# Side-chain swaps in a minibinder against Listeria RecX

The target was the regulatory protein RecX from Listeria, a regulator of the recombination protein RecA.

Target sequence: MKITAITAQQKNKERYNIFVDENYLFSVDEAVLVKFQLKKNKSLTNEEIDEIVEADEIRKGLNRAIQFLARRVRSEKEVRDYLKKQEISEVHISTVIQKLADMNYLDDAEFAKLYIKRK

Starting minibinder, 91 residues: MKEEVLERLAEAILTPDVSGFDSDTIYALAFMRVAYKESGNDTFTPEILEKIAEKFEENKFSIVYLNDDSYVFFEDGKLYFNDGNEVFKLA

Co-folded model of the target and the binder:
């Protein structure tokens, strides 16, 4: 299978449509496009396509979770429930949560302090 | 290199008219935007510009139009930016 065309989405300039063997197959975020070097004439296996789509799903979940956290402090459970509503798969939600924790976006100790101070 | 030139380059790559862009142009533009964002300071460092030059050489890109009047081009192992009025060497 080979990439035959790439188009930028009109309303979301950071997303790209990928055409494989002349057919639309999937869309990805710009960071995923570059990470996997998705350029015209690149050959892809089904396994590589699955890896790319998984990476995009995780990227999508991460971006949405960061926006959700920017509004106020949230528990890990609140973030998980939000991502479920965003239709992110359970396996990918766990990966997103781990990435958020590694980036210090999840501070359950700070969240607990706020509840204790309510008294 | 003058920061004003690099700011014009950043502005040009972040707001392109994508109408009629071919797939190679779309990929080159995406690469430049991701490289710009990786700087973390919203600027083009010499290291980032060299990465862009290497990518142009690797993919045999000669010219990438950003809009009607501006473009990035690669010639004789060097990367250039034409802002619509003047040509500047990037790398």
């Amino acid at each position: 299978m080979k990439i035959t065309a790439i188009t930028a989405q009109q309303k979301n300039k950071e997303r790209y449509n990928i055409f494989v063997d002349e057919n639309y197959l999937f869309s990805v975020d710009e960071a995923v496009l570059v990470k996997f070097q998705l350029k015209k004439n690149k050959s892809l296996t089904n396994e590589e396509i699955d890896e790319i789509v998984e990476a995009d799903e995780i990227r999508k979940g991460l971006n949405r979770a960061i926006q959700f956290l920017a509004r106020r402090v949230r528990s890990e459970k609140e973030v998980r429930d939000y991502l479920k509503k965003q239709e992110i798969s359970e396996v990918h939600i766990s990966t997103v949560i781990q990435k958020l924790a590694d980036m210090n976006y999840l501070d359950d100790a700070e969240f607990a302090k706020l509840y204790i101070k309510r008294k | 290199m003058k920061e004003e030139v690099l700011e014009r380059l950043a502005e040009a790559i972040l707001t392109p008219d994508v109408s009629g862009f071919d797939s190679d142009t779309i990929y080159a533009l995406a690469f430049m935007r991701v490289a710009y964002k990786e700087s973390g300071n919203d600027t083009f460092t010499p290291e980032i510009l060299e990465k862009i030059a290497e990518k142009f050489e690797e993919n045999k890109f000669s010219i990438v139009y950003l809009n009607d009047d501006s473009y990035v081009f690669f010639e004789d192992g060097k990367l250039y930016f034409n802002d619509g009025n003047e040509v500047f060497k990037l790398a």

The site on RecX combined a strand surface (I6, T7, A8 and Y16), a helix (E30, L33 and V34) and neighboring loops (including E14 and Q37 to K40). The binder faced it mainly with its second helix, from S23 to K37. All structures and binding effects described here were predicted by computer, not measured.

## 1. S23F, D24Q and F31Y

As modelled, these three swaps in the second helix probably impaired binding severely. In the starting design, binder S23 hydrogen-bonded to the backbone of target I6, D24 grazed target K40, and F31 rested on target V34. The variant could not be placed reliably on RecX. Phenylalanine cannot make serine's hydrogen bond, which may have contributed. The starting design remained the running best.

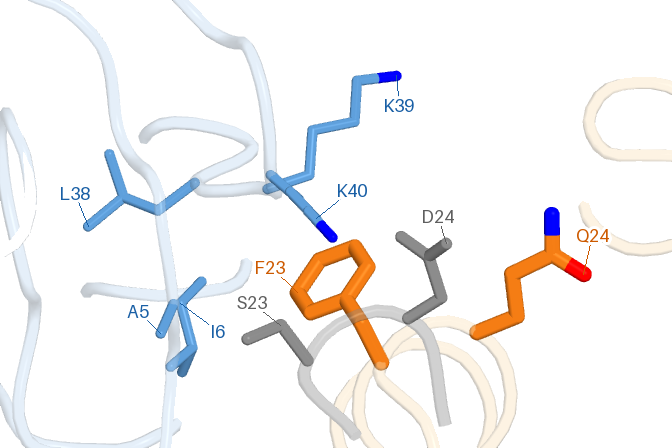
S23F and D24Q near target I6 and K40, with old side chains in gray, new ones in orange and target residues in blue. In every panel, a dashed line is a polar contact in that particular model; the text follows the consensus of the predictions, so the two can differ.

## 2. L14F, V18L and I26F

Following L14F, V18L and I26F, the binder was expected to bind far less tightly. Binder L14 had brushed target K13, V18 had touched target A8, and I26 had nestled against target I6, T7 and Y16. No dependable complex emerged. A ring at position 26 may have been too bulky for the strand surface, though all three swaps added volume.

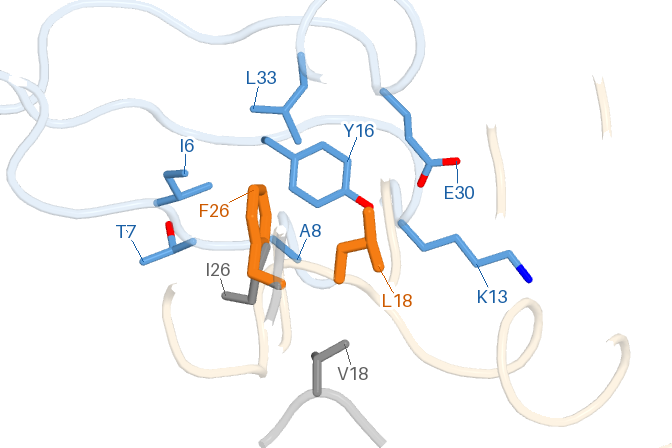
I26F and V18L, overlaid on the earlier design's pose, near target I6, T7, A8 and Y16.

## 3. I26V, Y27F and V34L

According to the prediction, the I26V, Y27F and V34L variant bound far worse than the running best. Binder I26 had covered the strands, Y27 had lain against target L33, Q37, L38 and K39, and binder V34 had met target E30 and V34. The new arrangement was uncertain. Each swap was chemically conservative, suggesting that exact shape mattered along this helix.

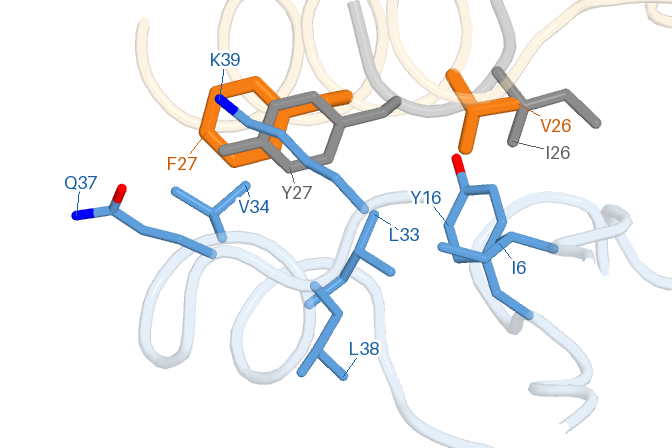
Y27F and I26V beside target I6, Y16, L33 and Q37 to K39.

## 4. A30P, F31L and K55Q

Together, A30P, F31L and K55Q probably weakened binding greatly, judging by the prediction. Binder A30 had touched target E30, whereas proline met target Y16 and L33. Binder L31 only skimmed target V34, and Q55 lost the lysine's faint contact with target Q37. Farther away, binder S23 lost its hydrogen bond and its contact with target K40, and I26 left target Y16. Proline lacks the backbone hydrogen that helps hold a helix together, so distortion could explain these distant losses.

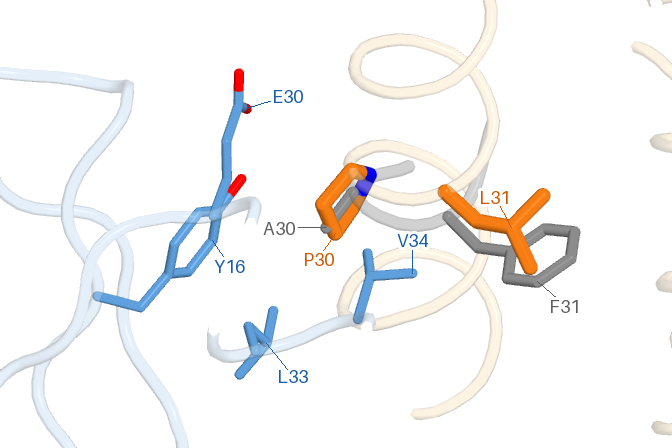
A30P and F31L with target Y16, E30, L33 and V34.

## 5. I26V, Y27R and F31L

With I26V, Y27R and F31L, the binder was predicted to hold RecX much less tightly. The original residues had formed a broad, largely nonpolar face against target residues including I6, L33 and V34. No trustworthy binding geometry was found. Shrinking two of them and replacing a ring with a flexible, charged chain plausibly eroded that face.

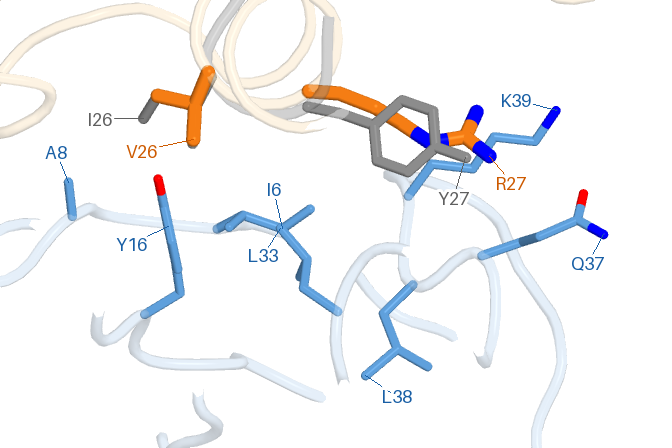
Y27R and I26V, superimposed on the earlier pose, near target I6, Y16, L33 and K39.

## 6. A30Y, F31L and R33Y

The prediction put the A30Y, F31L and R33Y variant far below the running best. Binder A30 and F31 had contacted the target helix, while R33 had formed a salt bridge with target E30 and a hydrogen bond to target Y16. The variant's placement was unresolved. Lost charge at position 33 and crowding at position 30 were both possible causes.

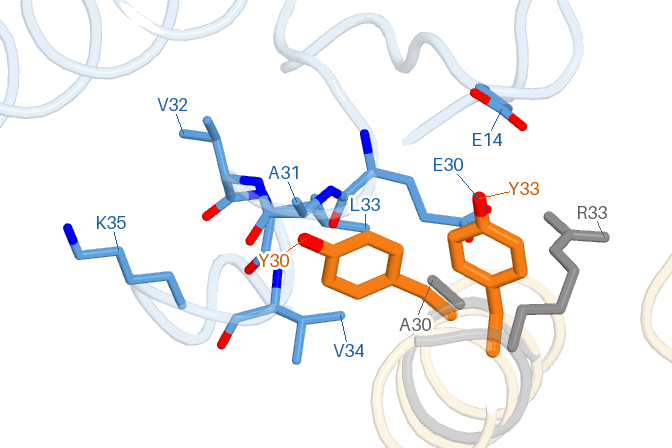
R33Y and A30Y, overlaid on the earlier pose, near target E14, E30, L33 and V34.

## 7. A30W, V34D and N59Y

The swaps A30W, V34D and N59Y cost a great deal of predicted affinity. Binder A30 and V34 had both lain against target E30, and N59 had hydrogen-bonded to target K39. No convincing complex was obtained. Aspartate would bring a negative charge close to that glutamate, and tryptophan may not have fitted where alanine had.

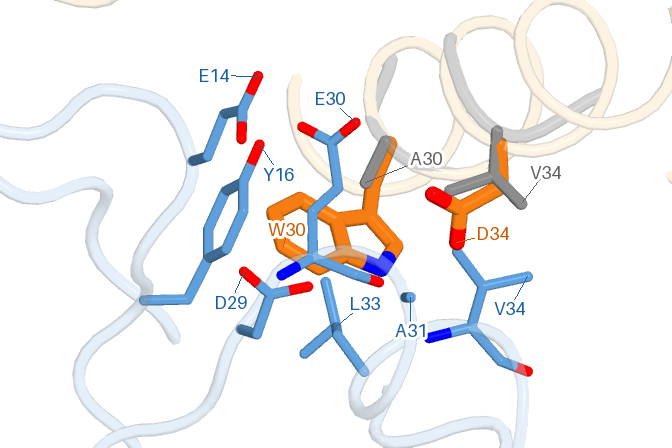
A30W and V34D, set on the earlier pose, beside target Y16, E30, L33 and V34.

## 8. V18L, K37R and F61Y

Following V18L, K37R and F61Y, the binder was expected to bind more tightly. In its loop, binder L18 kept the contact with target A8 and also reached target Y16. Binder R37 preserved the lysine's salt bridges to target E14 and E30, position 61 made no lasting contact before or after, and N59 gained packing against target K39. Leucine's longer reach may have helped, although no swap was isolated. All three were carried forward into the new running best.

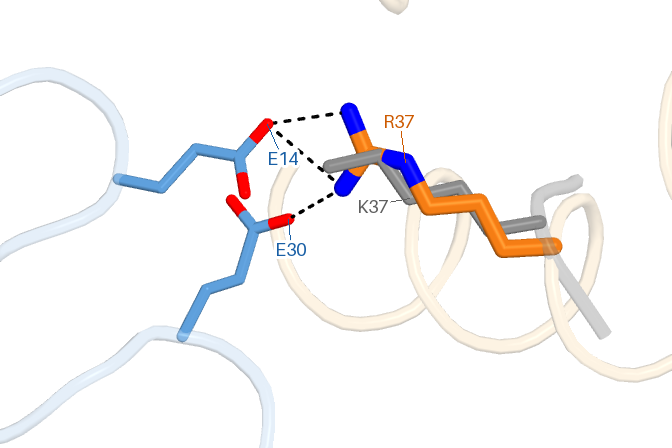
K37R with target E14 and E30.

## 9. L18I, A30I and E58D

According to the prediction, the L18I, A30I and E58D variant bound much worse than the running best. Binder L18 had touched target A8 and Y16, A30 had sat against target E30, and E58 had grazed target Q37 and K39. The new contacts could not be established. Branched isoleucine at position 30 may have held the helices apart.

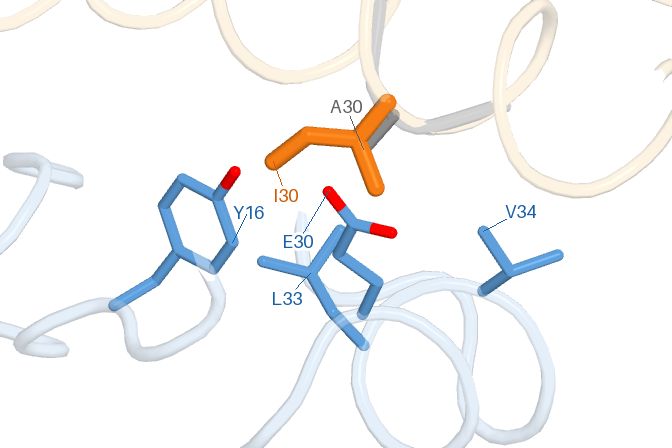
A30I among target Y16, E30, L33 and V34.

## 10. A30R, V34I and E58Q

As computed, combining A30R, V34I and E58Q probably damaged binding badly. Binder A30 and V34 had fitted against the target helix, with E58 at the rim of the interface, but the variant had no clear docking position. Arginine might seem a natural partner for target E30, yet a complementary charge is of little use if the side chain lacks room, as may have happened here.

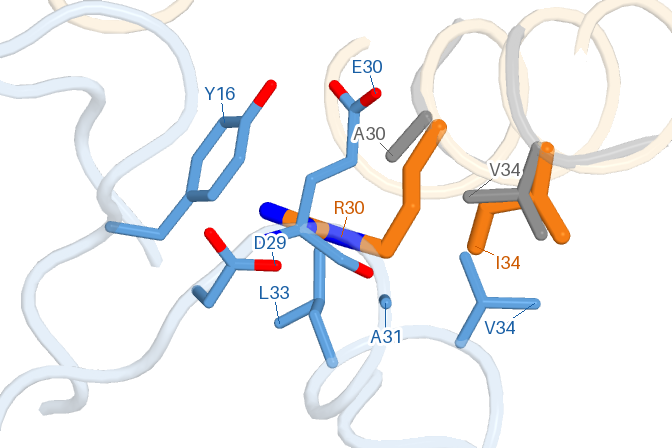
A30R and V34I, overlaid on the earlier pose, near target E30, L33 and V34.

## 11. I26M, Y27E and R33E

After I26M, Y27E and R33E, the binder was predicted to bind far more loosely. In the running best, binder I26 and Y27 supplied broad packing, and R33 formed salt bridges with target E14 and E30. The variant could not be positioned with confidence. Glutamate at 33 likely turned attraction into repulsion, while glutamate at 27 removed an aromatic surface.

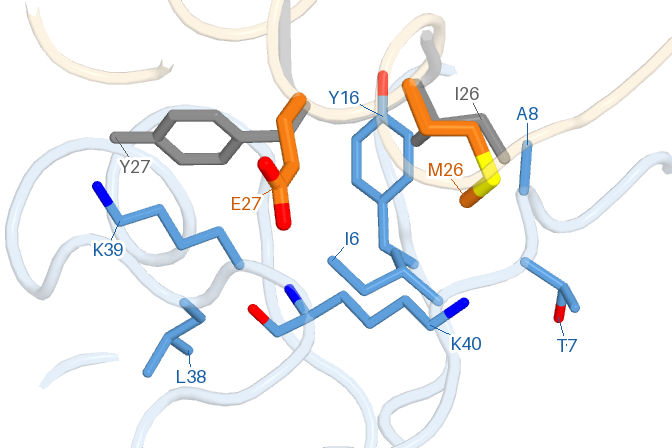
Y27E and I26M, superimposed on the earlier pose, beside target I6, Y16, L38 and K39.

## 12. L18Y, F31N and R33K

The L18Y, F31N and R33K variant was computed to bind worse than the running best. Binder Y18 touched target A8 and K13 and hydrogen-bonded to target Y16, where leucine had packed. Binder N31 still met target V34, and K33 kept the salt bridge to target E30 but not to E14. Packing also lapsed between binder A30 and target E30, and between binder N59 and target K39. The new hydrogen bond apparently did not repay these losses.

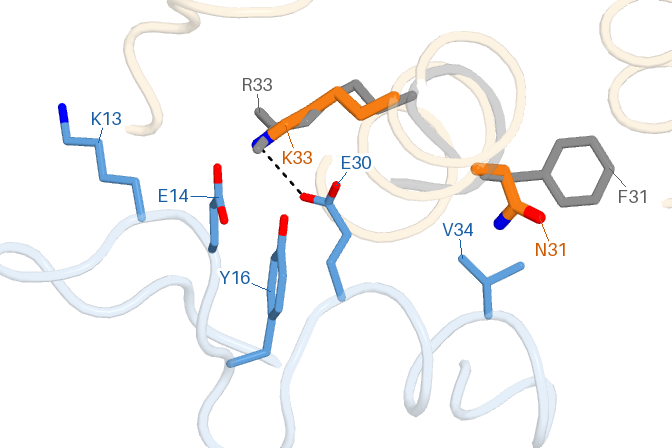
R33K and F31N with target E14, Y16, E30 and V34.

## 13. S23M, Y27W and R33H

The swaps S23M, Y27W and R33H were predicted to reduce affinity sharply. With no reliable complex to inspect, only the old contacts offered clues. Methionine could not replace the hydrogen bond from binder S23 to target I6, tryptophan needed more space along target L33 and Q37 to K39, and mostly neutral histidine seemed a poor substitute for arginine beside target E14 and E30.

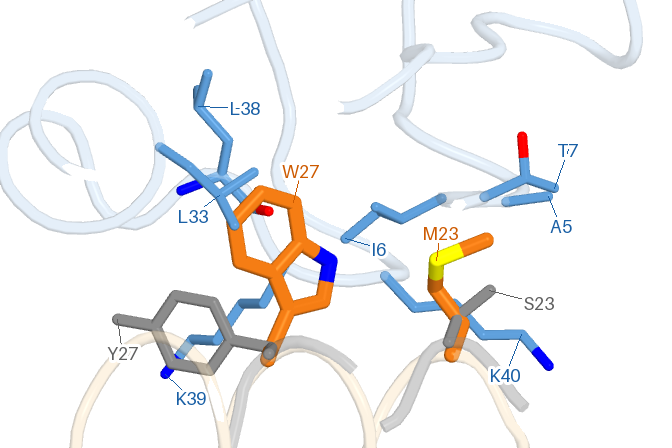
Y27W and S23M, set on the earlier pose, near target I6, L33, K39 and K40.

## 14. S19T, F21Y and L29V

Following S19T, F21Y and L29V, the binder was expected to grip RecX more tightly. Binder S19 had brushed target Q10, and T19 lightly touched target A8, Q9 and Q10. Loop position 21 and helix position 29 had no persistent target contact in either form, and binder N59 lost its packing against target K39. The contacts did not explain the gain. This variant became the running best, and its swaps were carried forward.

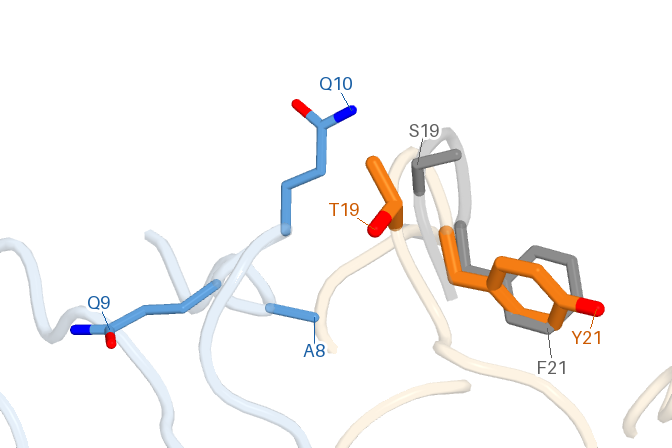
S19T and F21Y with target A8, Q9 and Q10.

## 15. T15N, D42N and F56W

According to the prediction, the T15N, D42N and F56W variant bound about as well as the running best. None of these binder positions had steadily touched RecX. Afterward, N15 just reached target K13, and binder N59 regained packing against target K39. The swaps presumably lay too far from the main interface to matter much, and they were not kept.

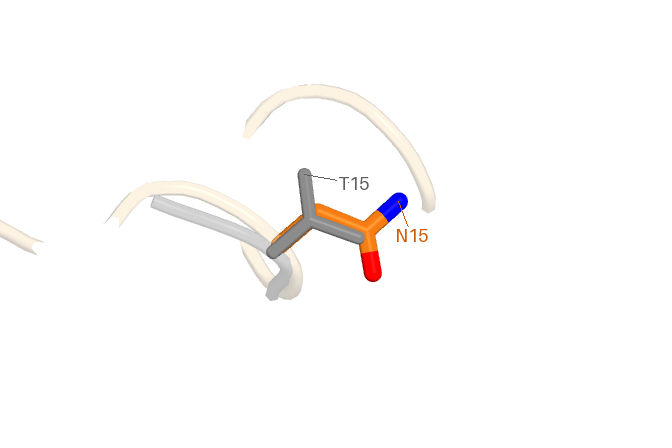
T15N, with no target residue near enough to be drawn.

## 16. L18M, A30I and F31D

Going by the prediction, L18M, A30I and F31D together probably impaired binding heavily. Binder L18, A30 and F31 had rested on target Y16, E30 and V34, respectively. The variant's binding geometry was undetermined. Isoleucine again added bulk at position 30, and charged aspartate was likely a poor neighbor for the target's nonpolar valine.

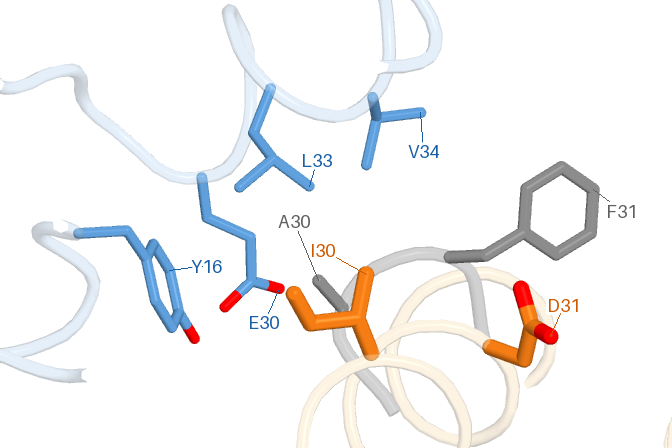
A30I and F31D beside target Y16, E30, L33 and V34.

## 17. L14Y, S23N and Y27V

With L14Y, S23N and Y27V, the binder was predicted to bind far less tightly. Binder position 14 shifted its glancing contact from target K13 to E14. Binder N23 kept the backbone hydrogen bond to target I6 and the contact with target K40, but no longer packed against I6. Binder V27 retained only target K39, giving up L33, Q37 and L38. Preserving the hydrogen bond seemed insufficient once the surrounding packing had thinned.

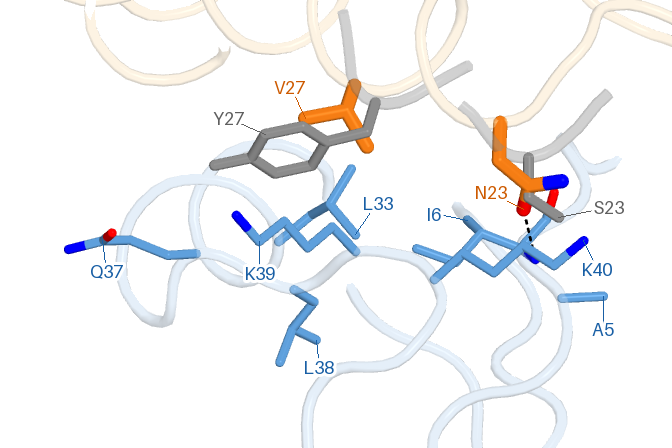
Y27V and S23N with target I6, L33 and Q37 to K40.

## The best design and what RecX wanted

Variant 14 was the best design overall and was predicted to bind better than the start. It carried V18L, S19T, F21Y, L29V, K37R and F61Y.

Final sequence: MKEEVLERLAEAILTPDLTGYDSDTIYAVAFMRVAYRESGNDTFTPEILEKIAEKFEENKYSIVYLNDDSYVFFEDGKLYFNDGNEVFKLA

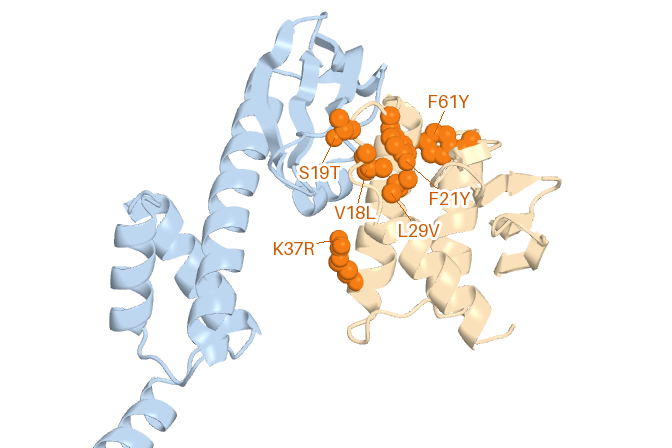
The whole final complex, with the target pale blue, the binder pale orange and side chains that differ from the start as orange spheres.

The predictions favored keeping the contact face of the binder's second helix nearly intact. That meant a small hydrogen-bonding residue at 23 for the backbone of target I6, isoleucine at 26 against the strands, and tyrosine at 27 along target L33 and Q37 to K39. Facing the target helix, they favored small alanine at 30 and nonpolar side chains at 31 and 34. Arginines at 33 and 37 complemented the acidic patch of target E14 and E30. Beyond this helix, binder L18 reached target Y16, and binder N59 hydrogen-bonded to target K39.

The predictions disfavored variants with bulk or proline at binder position 30, larger residues at 23, replacements for I26, Y27, F31 or R33, or acidic residues on the contact face. Because swaps always came in groups, these preferences remained inferences. The predicted gains came from modest swaps around the edges of an otherwise preserved interface.